The target is a YVTN family beta-propeller domain-containing protein from a Candidatus Rokubacteria bacterium.

Target sequence: MWVQTADANTNVVLDASDLAVLSTQPTGKQPVTNAWTRDRRYAVVTNGQDTFAQIFDARTFKEVKRLTIGQGGSNIGFSRDGKTAFIAVRGTNDVAVIDIEKLALASRIRAGTEPQGLIVR

Starting minibinder sequence: MRILSFTDDYDGWYLRVKKSGKVLKIFSGEDPDLDFEEAELEDLVSDPEERAALESFFDRLFAKVEEVLA

Predicted starting complex, target first:
Amino acid sequence: MWVQTADANTNVVLDASDLAVLSTQPTGKQPVTNAWTRDRRYAVVTNGQDTFAQIFDARTFKEVKRLTIGQGGSNIGFSRDGKTAFIAVRGTNDVAVIDIEKLALASRIRAGTEPQGLIVR
Amino acid sequence: MRILSFTDDYDGWYLRVKKSGKVLKIFSGEDPDLDFEEAELEDLVSDPEERAALESFFDRLFAKVEEVLA
């Protein structure tokens, strides 16, 4: 169970049965959401007042990647095959496209672009 | 105790639990099939024993998080 505190810029990972603290994860400014990849390997955190998203290992709770995506990351979506993440970015008014296997920014989709027209593997 | 369910297009679900001006966002890794913005806990859970157990759990969670962040 992951508990996000926007005021303290922190995720607290707890065992839901006894509330034992498993990890304390520093976030960027004003964390917005936390979403697991479809294979449950990673958690992706967006930071609404910062320029980066964070990727945590879902088993070790450690941050394994920090990706500069632009100011104001918000909603996170995943492709059906789980290989791609999409992050809405308010400051750049577009979508950052993340390769989940590489843990890297792969491309961007501009606002007003057709939703599936630019995602080619 | 106020419970807010906020699903951000069903791909970033969480519960927002509001108590005494403090807010926790709780992510369990399961996508809840909930469609409401805000409700009191008593309006979401009709069984008095289940309601009391959830209130106790959230009270302990708030206290634990406050302890960790102190």

All structures and binding effects described here are model predictions, and experiments might show something different.

The first mutant, L24M/L61F, changes two leucines of the binder. Leu24, in the third strand, rests on the target's Val3, while Leu61, in the helix, lies against the target's Met1, Val3 and Leu19. Predicted binding is much weaker than for the starting design, which remains the reference, the best design so far against which each mutant is judged. The mutant cannot be placed reliably on the target, so its contacts are unknown. A rigid phenyl ring may crowd the patch that Leu61 fits, or a flexible methionine may support Val3 less well.

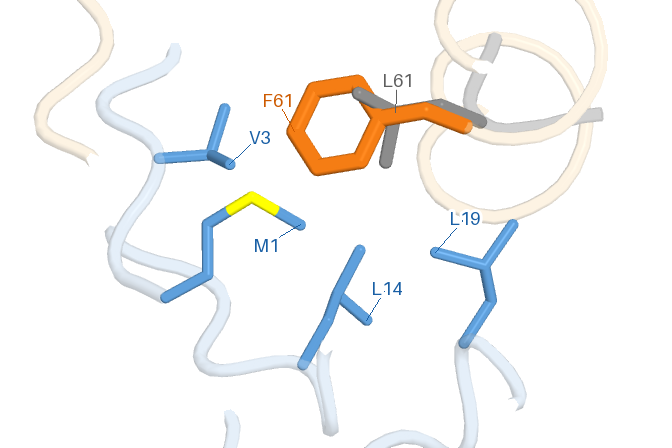
The L61F replacement near target Met1, Val3, Leu14 and Leu19, with the old side chain in gray, the new one in orange and target residues in blue. The close-ups each come from a single predicted structure, whose polar contacts are dashed; the text follows the consensus of the predictions, so the two can differ.

L24F/K25Y puts two aromatic residues side by side in the third strand. Binder Leu24 touches target Val3, and binder Lys25 hydrogen-bonds to the backbones of target Gln4 and Val32. The pair is predicted to be harmful and is dropped. No dependable binding geometry emerges. Tyrosine could in principle keep the main-chain pairing with Gln4, but it lacks lysine's flexible reach and charged tip, which may matter near Val32.

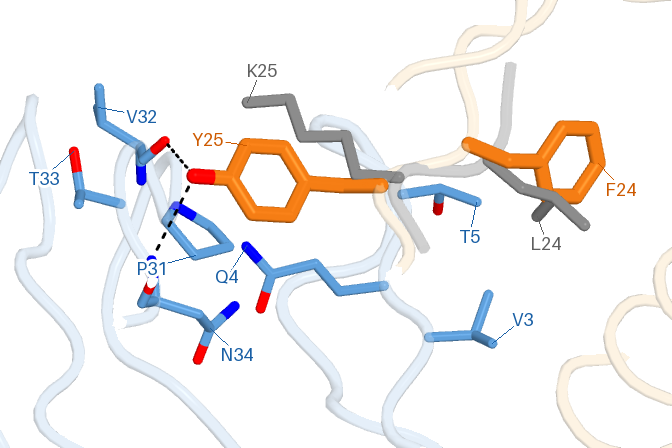
The L24F and K25Y replacements, with target Val3, Gln4, Thr5 and Pro31 through Asn34.

G29P alters the loop just beyond that strand, where the backbone of binder Gly29 forms a hydrogen bond with target Arg40. This replacement is expected to enhance affinity, and the mutant becomes the reference. Pro29 keeps the hydrogen bond and lays its ring against target Trp36 and Arg40. The adjoining strand also engages more fully: binder Lys25 now leans on target Gln4 and bonds to the backbone of Pro31, and binder Ile26 reaches target Val3, although binder Leu61 loses touch with that valine. Proline probably helps by supplying nonpolar surface where glycine has none and by restricting a flexible loop.

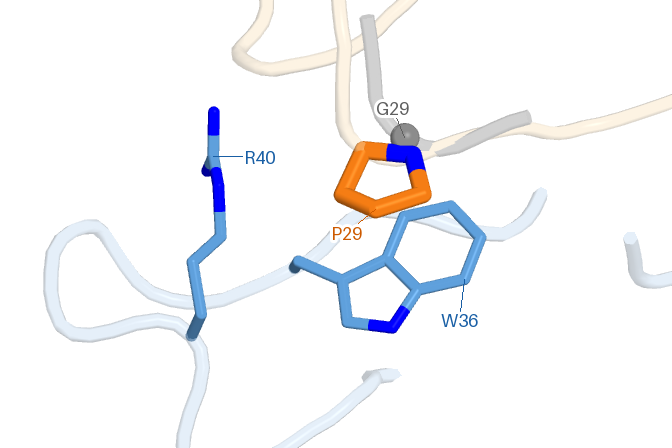
The G29P replacement beside target Trp36 and Arg40.

In L24I/F57W, the binder's Leu24, which contacts target Val3, becomes branched closer to the backbone. Its helical Phe57, which covers target Met1 and Leu19, becomes a larger aromatic residue. The mutant ranks far lower and is discarded. Its position on the target is uncertain, leaving only inference: the indole may be too large for the space by Met1 and Leu19, or isoleucine may have the wrong shape for its site.

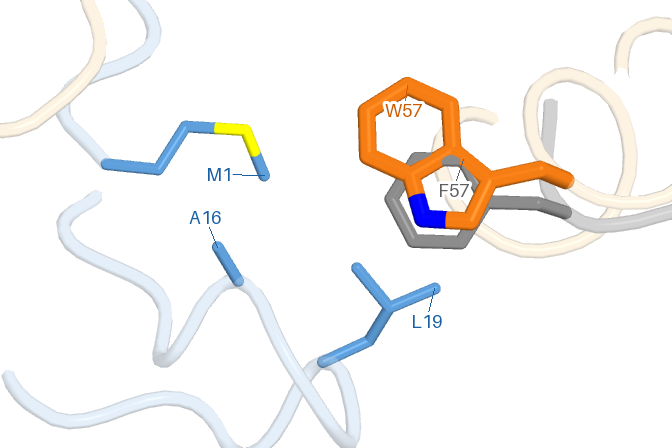
The F57W replacement near target Met1, Ala16 and Leu19.

F27Y/P29A changes binder Phe27, which pairs its backbone with target Trp2 and nestles among Trp2, Gln4, Thr33, Asn34 and Trp36. It also removes binder Pro29 from its place against target Trp36 and Arg40. The predicted effect is negative, so the reference stands. Tyr27 preserves the phenylalanine's contacts and even adds a hydrogen bond to Gln4. Ala29 still touches Trp36 and bonds to Arg40 through its backbone, but no longer packs against the arginine. Binder Asp11 also loses its packing on target Arg38, and Lys25 gives up the contacts it gained alongside proline. Loss of the proline is a plausible cause, though the cost of burying a tyrosine hydroxyl could contribute.

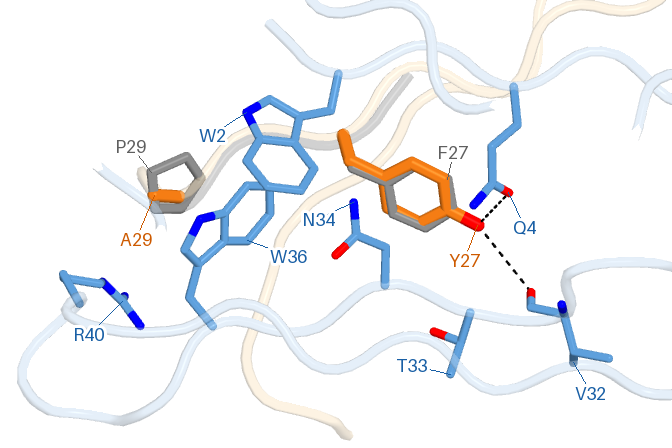
The F27Y and P29A replacements, with target Trp2, Gln4, Val32, Thr33, Asn34, Trp36 and Arg40.

D11M/L24Y combines a loop replacement with a strand replacement. Binder Asp11 lies against target Arg38 and forms a salt bridge with it, while binder Leu24 sits on target Val3. Predicted binding is stronger, and both replacements enter the reference. Met11 leaves the arginine to settle among target Ala35, Ile76 and Phe78, and its backbone hydrogen-bonds to that of Trp36. Its binder neighbor Tyr10 loses contact with target Gly77 but gains hydrogen bonds to Arg40 and the backbone of Phe78. Tyr24 rests on target Thr5, binder Leu61 returns to Val3, and binder Pro29 no longer packs against Arg40. Nonpolar burial with backbone pairing may be worth more than a salt bridge that competes with water, but Tyr24 could share the credit.

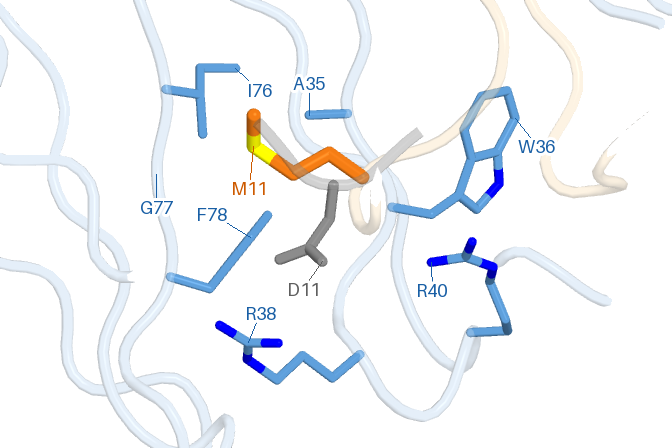
The D11M replacement, with target Ala35, Trp36, Arg38, Arg40, Ile76, Gly77 and Phe78.

F27L/K64I removes the binder's aromatic ring from the site formed by target Trp2, Gln4, Thr33, Asn34 and Trp36. It also shortens helical Lys64, which lies along target Leu14 and Val21. The combination is expected to reduce affinity sharply and is not kept. The modelled complex is too uncertain to read. Leucine may fill the ring's site poorly, and isoleucine, despite being hydrophobic, has less reach than lysine and is less favorable in a helix.

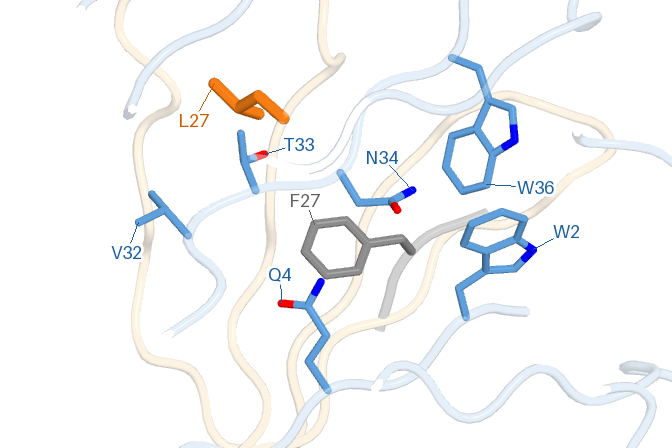
The F27L replacement, overlaid on the pose of the reference, with target Trp2, Gln4, Val32, Thr33, Asn34 and Trp36.

V65M/L69E acts toward the end of the binder's helix, where Val65 contacts target Val3 and Val12, and Leu69 contacts target Ala8, Thr10 and Val12. These replacements are predicted to be very harmful, and the reference is unchanged. The mutant finds no well-defined placement. Glutamate would bring a charge onto a largely nonpolar patch, and methionine might overfill the space by the two target valines. Either could unseat the helix.

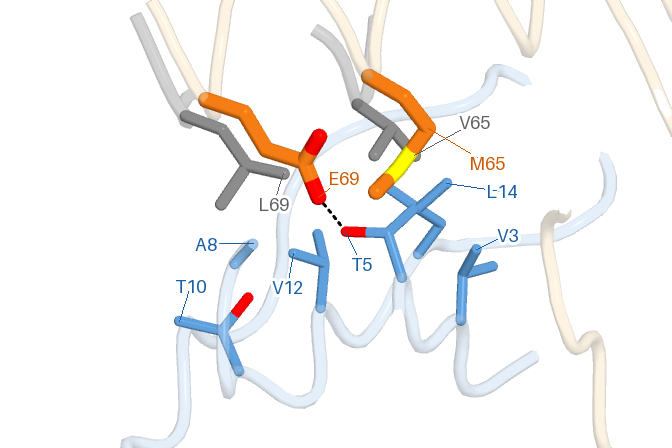
The V65M and L69E replacements, with target Val3, Thr5, Ala8, Thr10, Val12 and Leu14.

D31A/A39G trims two binder loop residues, neither of which is in consistent contact with the target. The predicted effect is positive, and this mutant takes over as the reference. The new residues also stay clear of the target, and the only interface change is that binder Met11 loses contact with target Ile76. The contacts do not explain the gain, which might arise from the binder's own loop conformation.

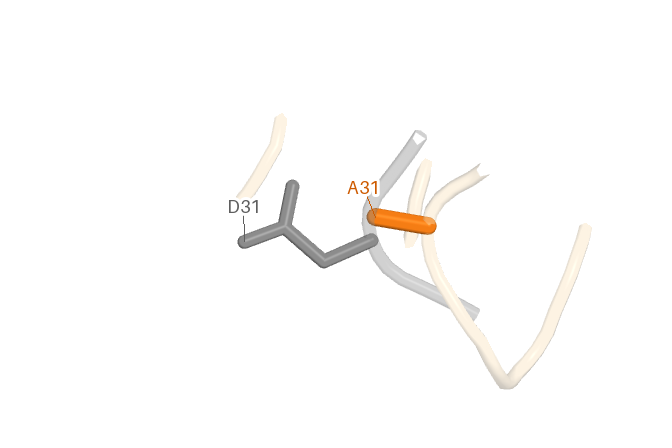
The D31A replacement, with no target residue close enough to be drawn.

T7V/V23L makes two strand positions of the binder more hydrophobic. Thr7 has no lasting contact with the target, and Val23 only grazes target Gln4, Thr5 and Ala6. The pair is predicted to be harmless but no real improvement, and it is left out. Val7 and Leu23 remain as peripheral as the residues they replace. Binder Asp9 and Met11 pick up a salt bridge and a packing contact, respectively, with target Arg121, while binder Lys25 stops packing on target Gln4. These shifts appear to have little net value.

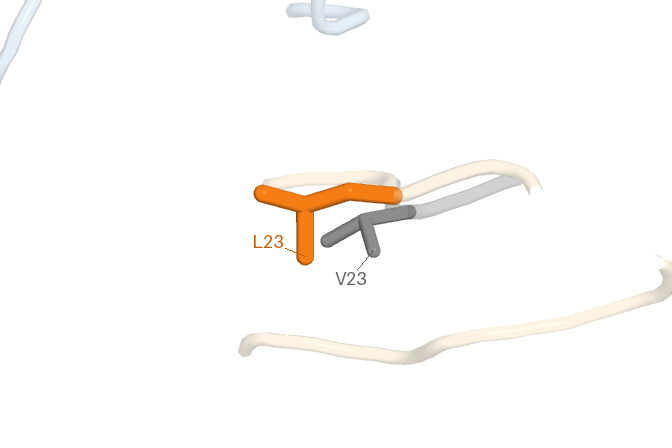
The V23L replacement, with no target residue near enough to appear.

E50T removes a negative charge from the binder's helix at a position that does not regularly meet the target. Predicted binding is essentially unchanged, and the reference keeps Glu50. Threonine makes no stable contact either, which probably accounts for the indifference.

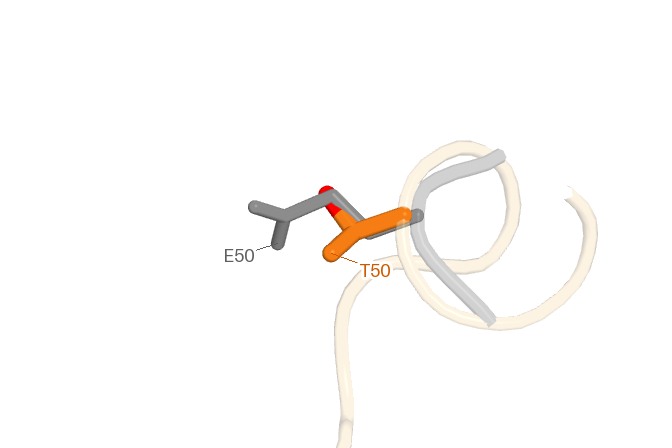
The E50T replacement, with no target residue within drawing range.

F27V on its own replaces the binder ring that sits among target Trp2, Gln4, Thr33, Asn34 and Trp36. The mutant ranks lower, so phenylalanine stays. Val27 maintains the backbone pairing with Trp2 and still touches Trp2, Asn34 and Trp36, but it falls short of Gln4 and Thr33. Binder Leu61 also loses target Leu19. With no second replacement involved, the result suggests that the site rewards a side chain large enough to span it.

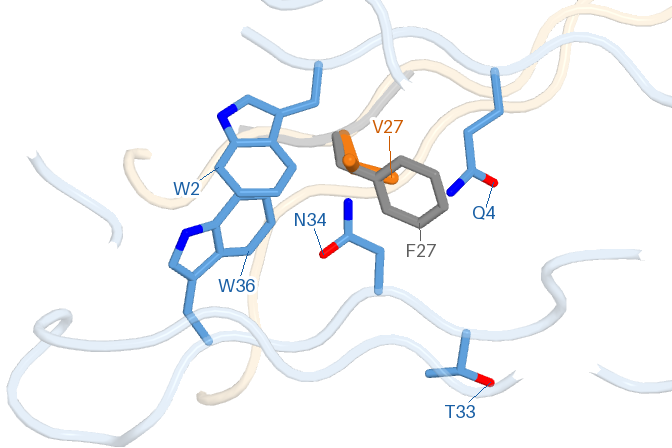
The F27V replacement among target Trp2, Gln4, Thr33, Asn34 and Trp36.

F6Y/V23L adds a hydroxyl to binder Phe6, which makes no persistent target contact, and lengthens binder Val23 at the fringe of target Gln4, Thr5 and Ala6. It ranks about level with the reference and is not adopted. Tyr6 stays out of the interface, Leu23 merely brushes the same residues, and binder Lys25 again loses its packing on target Gln4. Both mutants containing Leu23 thus suggest that extra bulk here finds little to bind.

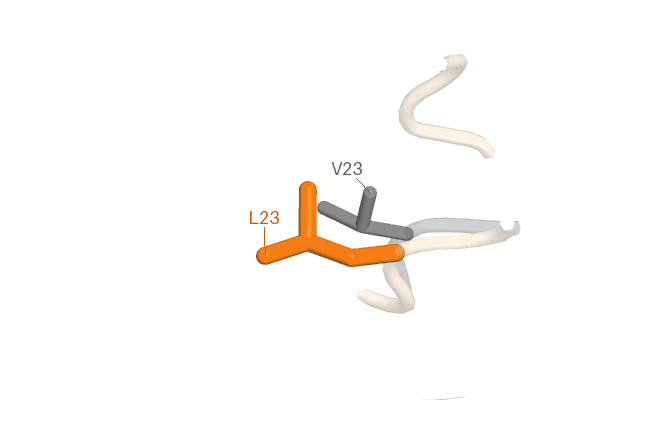
The V23L replacement in this mutant, with no target residue close enough to show.

D9F/Y24S enlarges binder Asp9, which makes only glancing contact with target Arg40, and strips the ring from binder Tyr24, which lies on target Thr5. Predicted binding is far weaker, and both replacements are rejected. No trustworthy arrangement of the complex is obtained. Serine may leave Thr5 uncovered, while phenylalanine at position 9 could disturb the adjacent binder loop that carries Tyr10 and Met11.

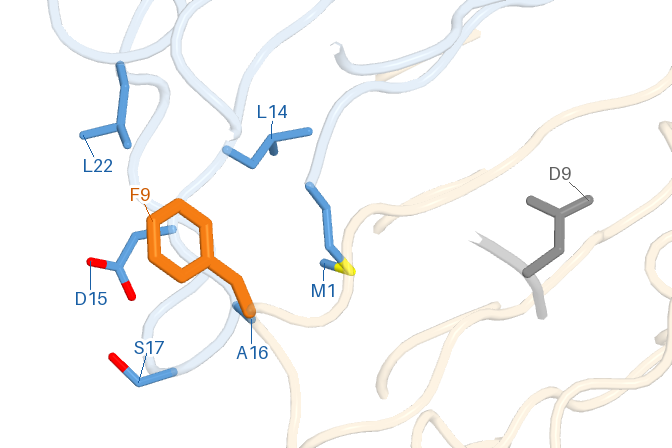
The D9F replacement, overlaid on the pose of the reference, with target Met1, Leu14, Asp15, Ala16, Ser17 and Leu22.

Y24F/L69F takes the hydroxyl from binder Tyr24, beside target Thr5, and substitutes a ring for binder Leu69, over target Ala8, Thr10 and Val12. This is expected to reduce affinity, and the reference is retained. Each phenylalanine touches the same target residues as its predecessor. Along the helix, however, binder Lys64 loses target Leu14 and Val21, while binder Val68 gains target Thr24. The larger residue at position 69 may shift the helix, although a role for the missing hydroxyl cannot be excluded.

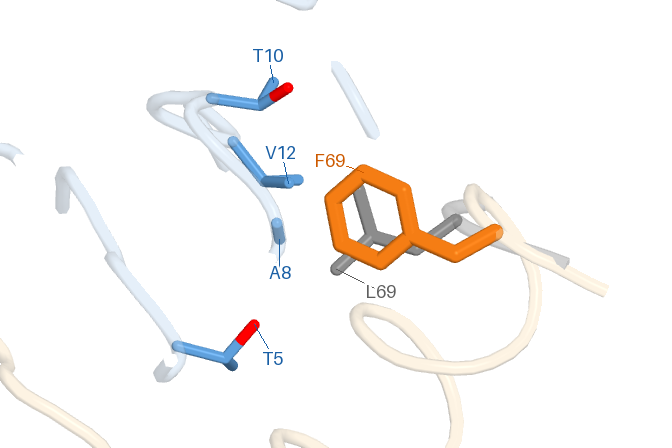
The L69F replacement near target Thr5, Ala8, Thr10 and Val12.

E66L exchanges a charged residue of the binder's helix, in marginal contact with target Thr5, for a hydrophobic one. The predicted effect is neutral, and the replacement is not carried forward. Leu66 makes no sustained target contact, so its nonpolar surface presumably goes unused.

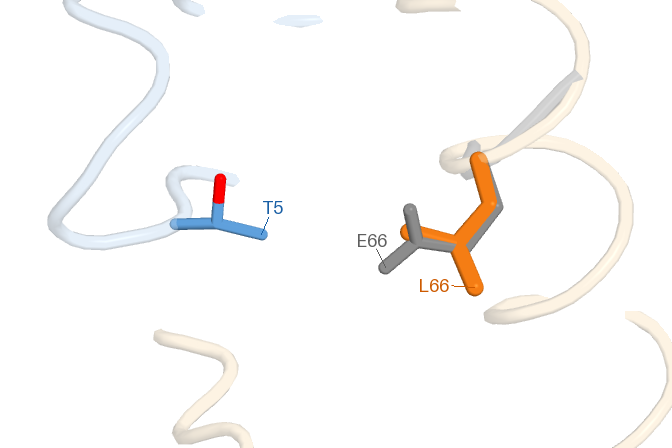
The E66L replacement near target Thr5.

The best design overall is therefore the reference carrying D11M/L24Y/G29P/D31A/A39G. It ranks far higher than the starting design, and its interface is predicted with confidence.

Final sequence: MRILSFTDDYMGWYLRVKKSGKVYKIFSPEAPDLDFEEGELEDLVSDPEERAALESFFDRLFAKVEEVLA

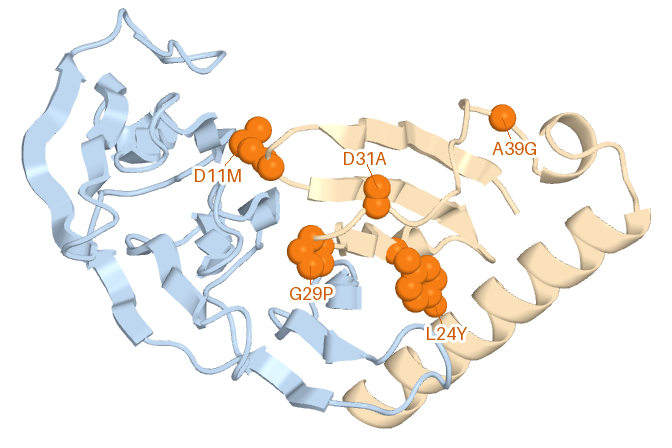
The whole final complex, with the target in pale blue, the binder in pale orange and the side chains that differ from the start as orange spheres.

For this target, the predictions favor a binder strand that pairs with the backbone of target Trp2 and Gln4 through positions 27 and 25. Position 27 is best served by phenylalanine spanning the site between target Trp2 and Trp36. Around it, the favored strand has Ile26 over target Met1 and Val3, Lys25 reaching the backbone of target Pro31 and Val32, and Tyr24 on target Thr5. In the loops, proline at position 29 suits target Trp36, and a flexible, nonpolar Met11 fits against target Ala35 and Phe78, with binder Tyr10 contacting target Arg38, Arg40 and Phe78. The support for Met11 and Tyr24 is shared, since they arrive together.

On the helix, the predictions favor keeping Phe57, Leu61, Val65, Val68, Leu69 and the long side chain of Lys64 against the largely nonpolar target surface of Met1, Val3, Val12, Leu14, Leu19 and Val21. They argue against shrinking position 27 and, from paired replacements only, against enlarging the helix contacts, placing a charge at position 69 or putting a small polar residue at position 24. Added hydrophobicity at the margins brings no predicted benefit, whereas the combination of Ala31 and Gly39 shows that loops outside the interface can still influence predicted binding.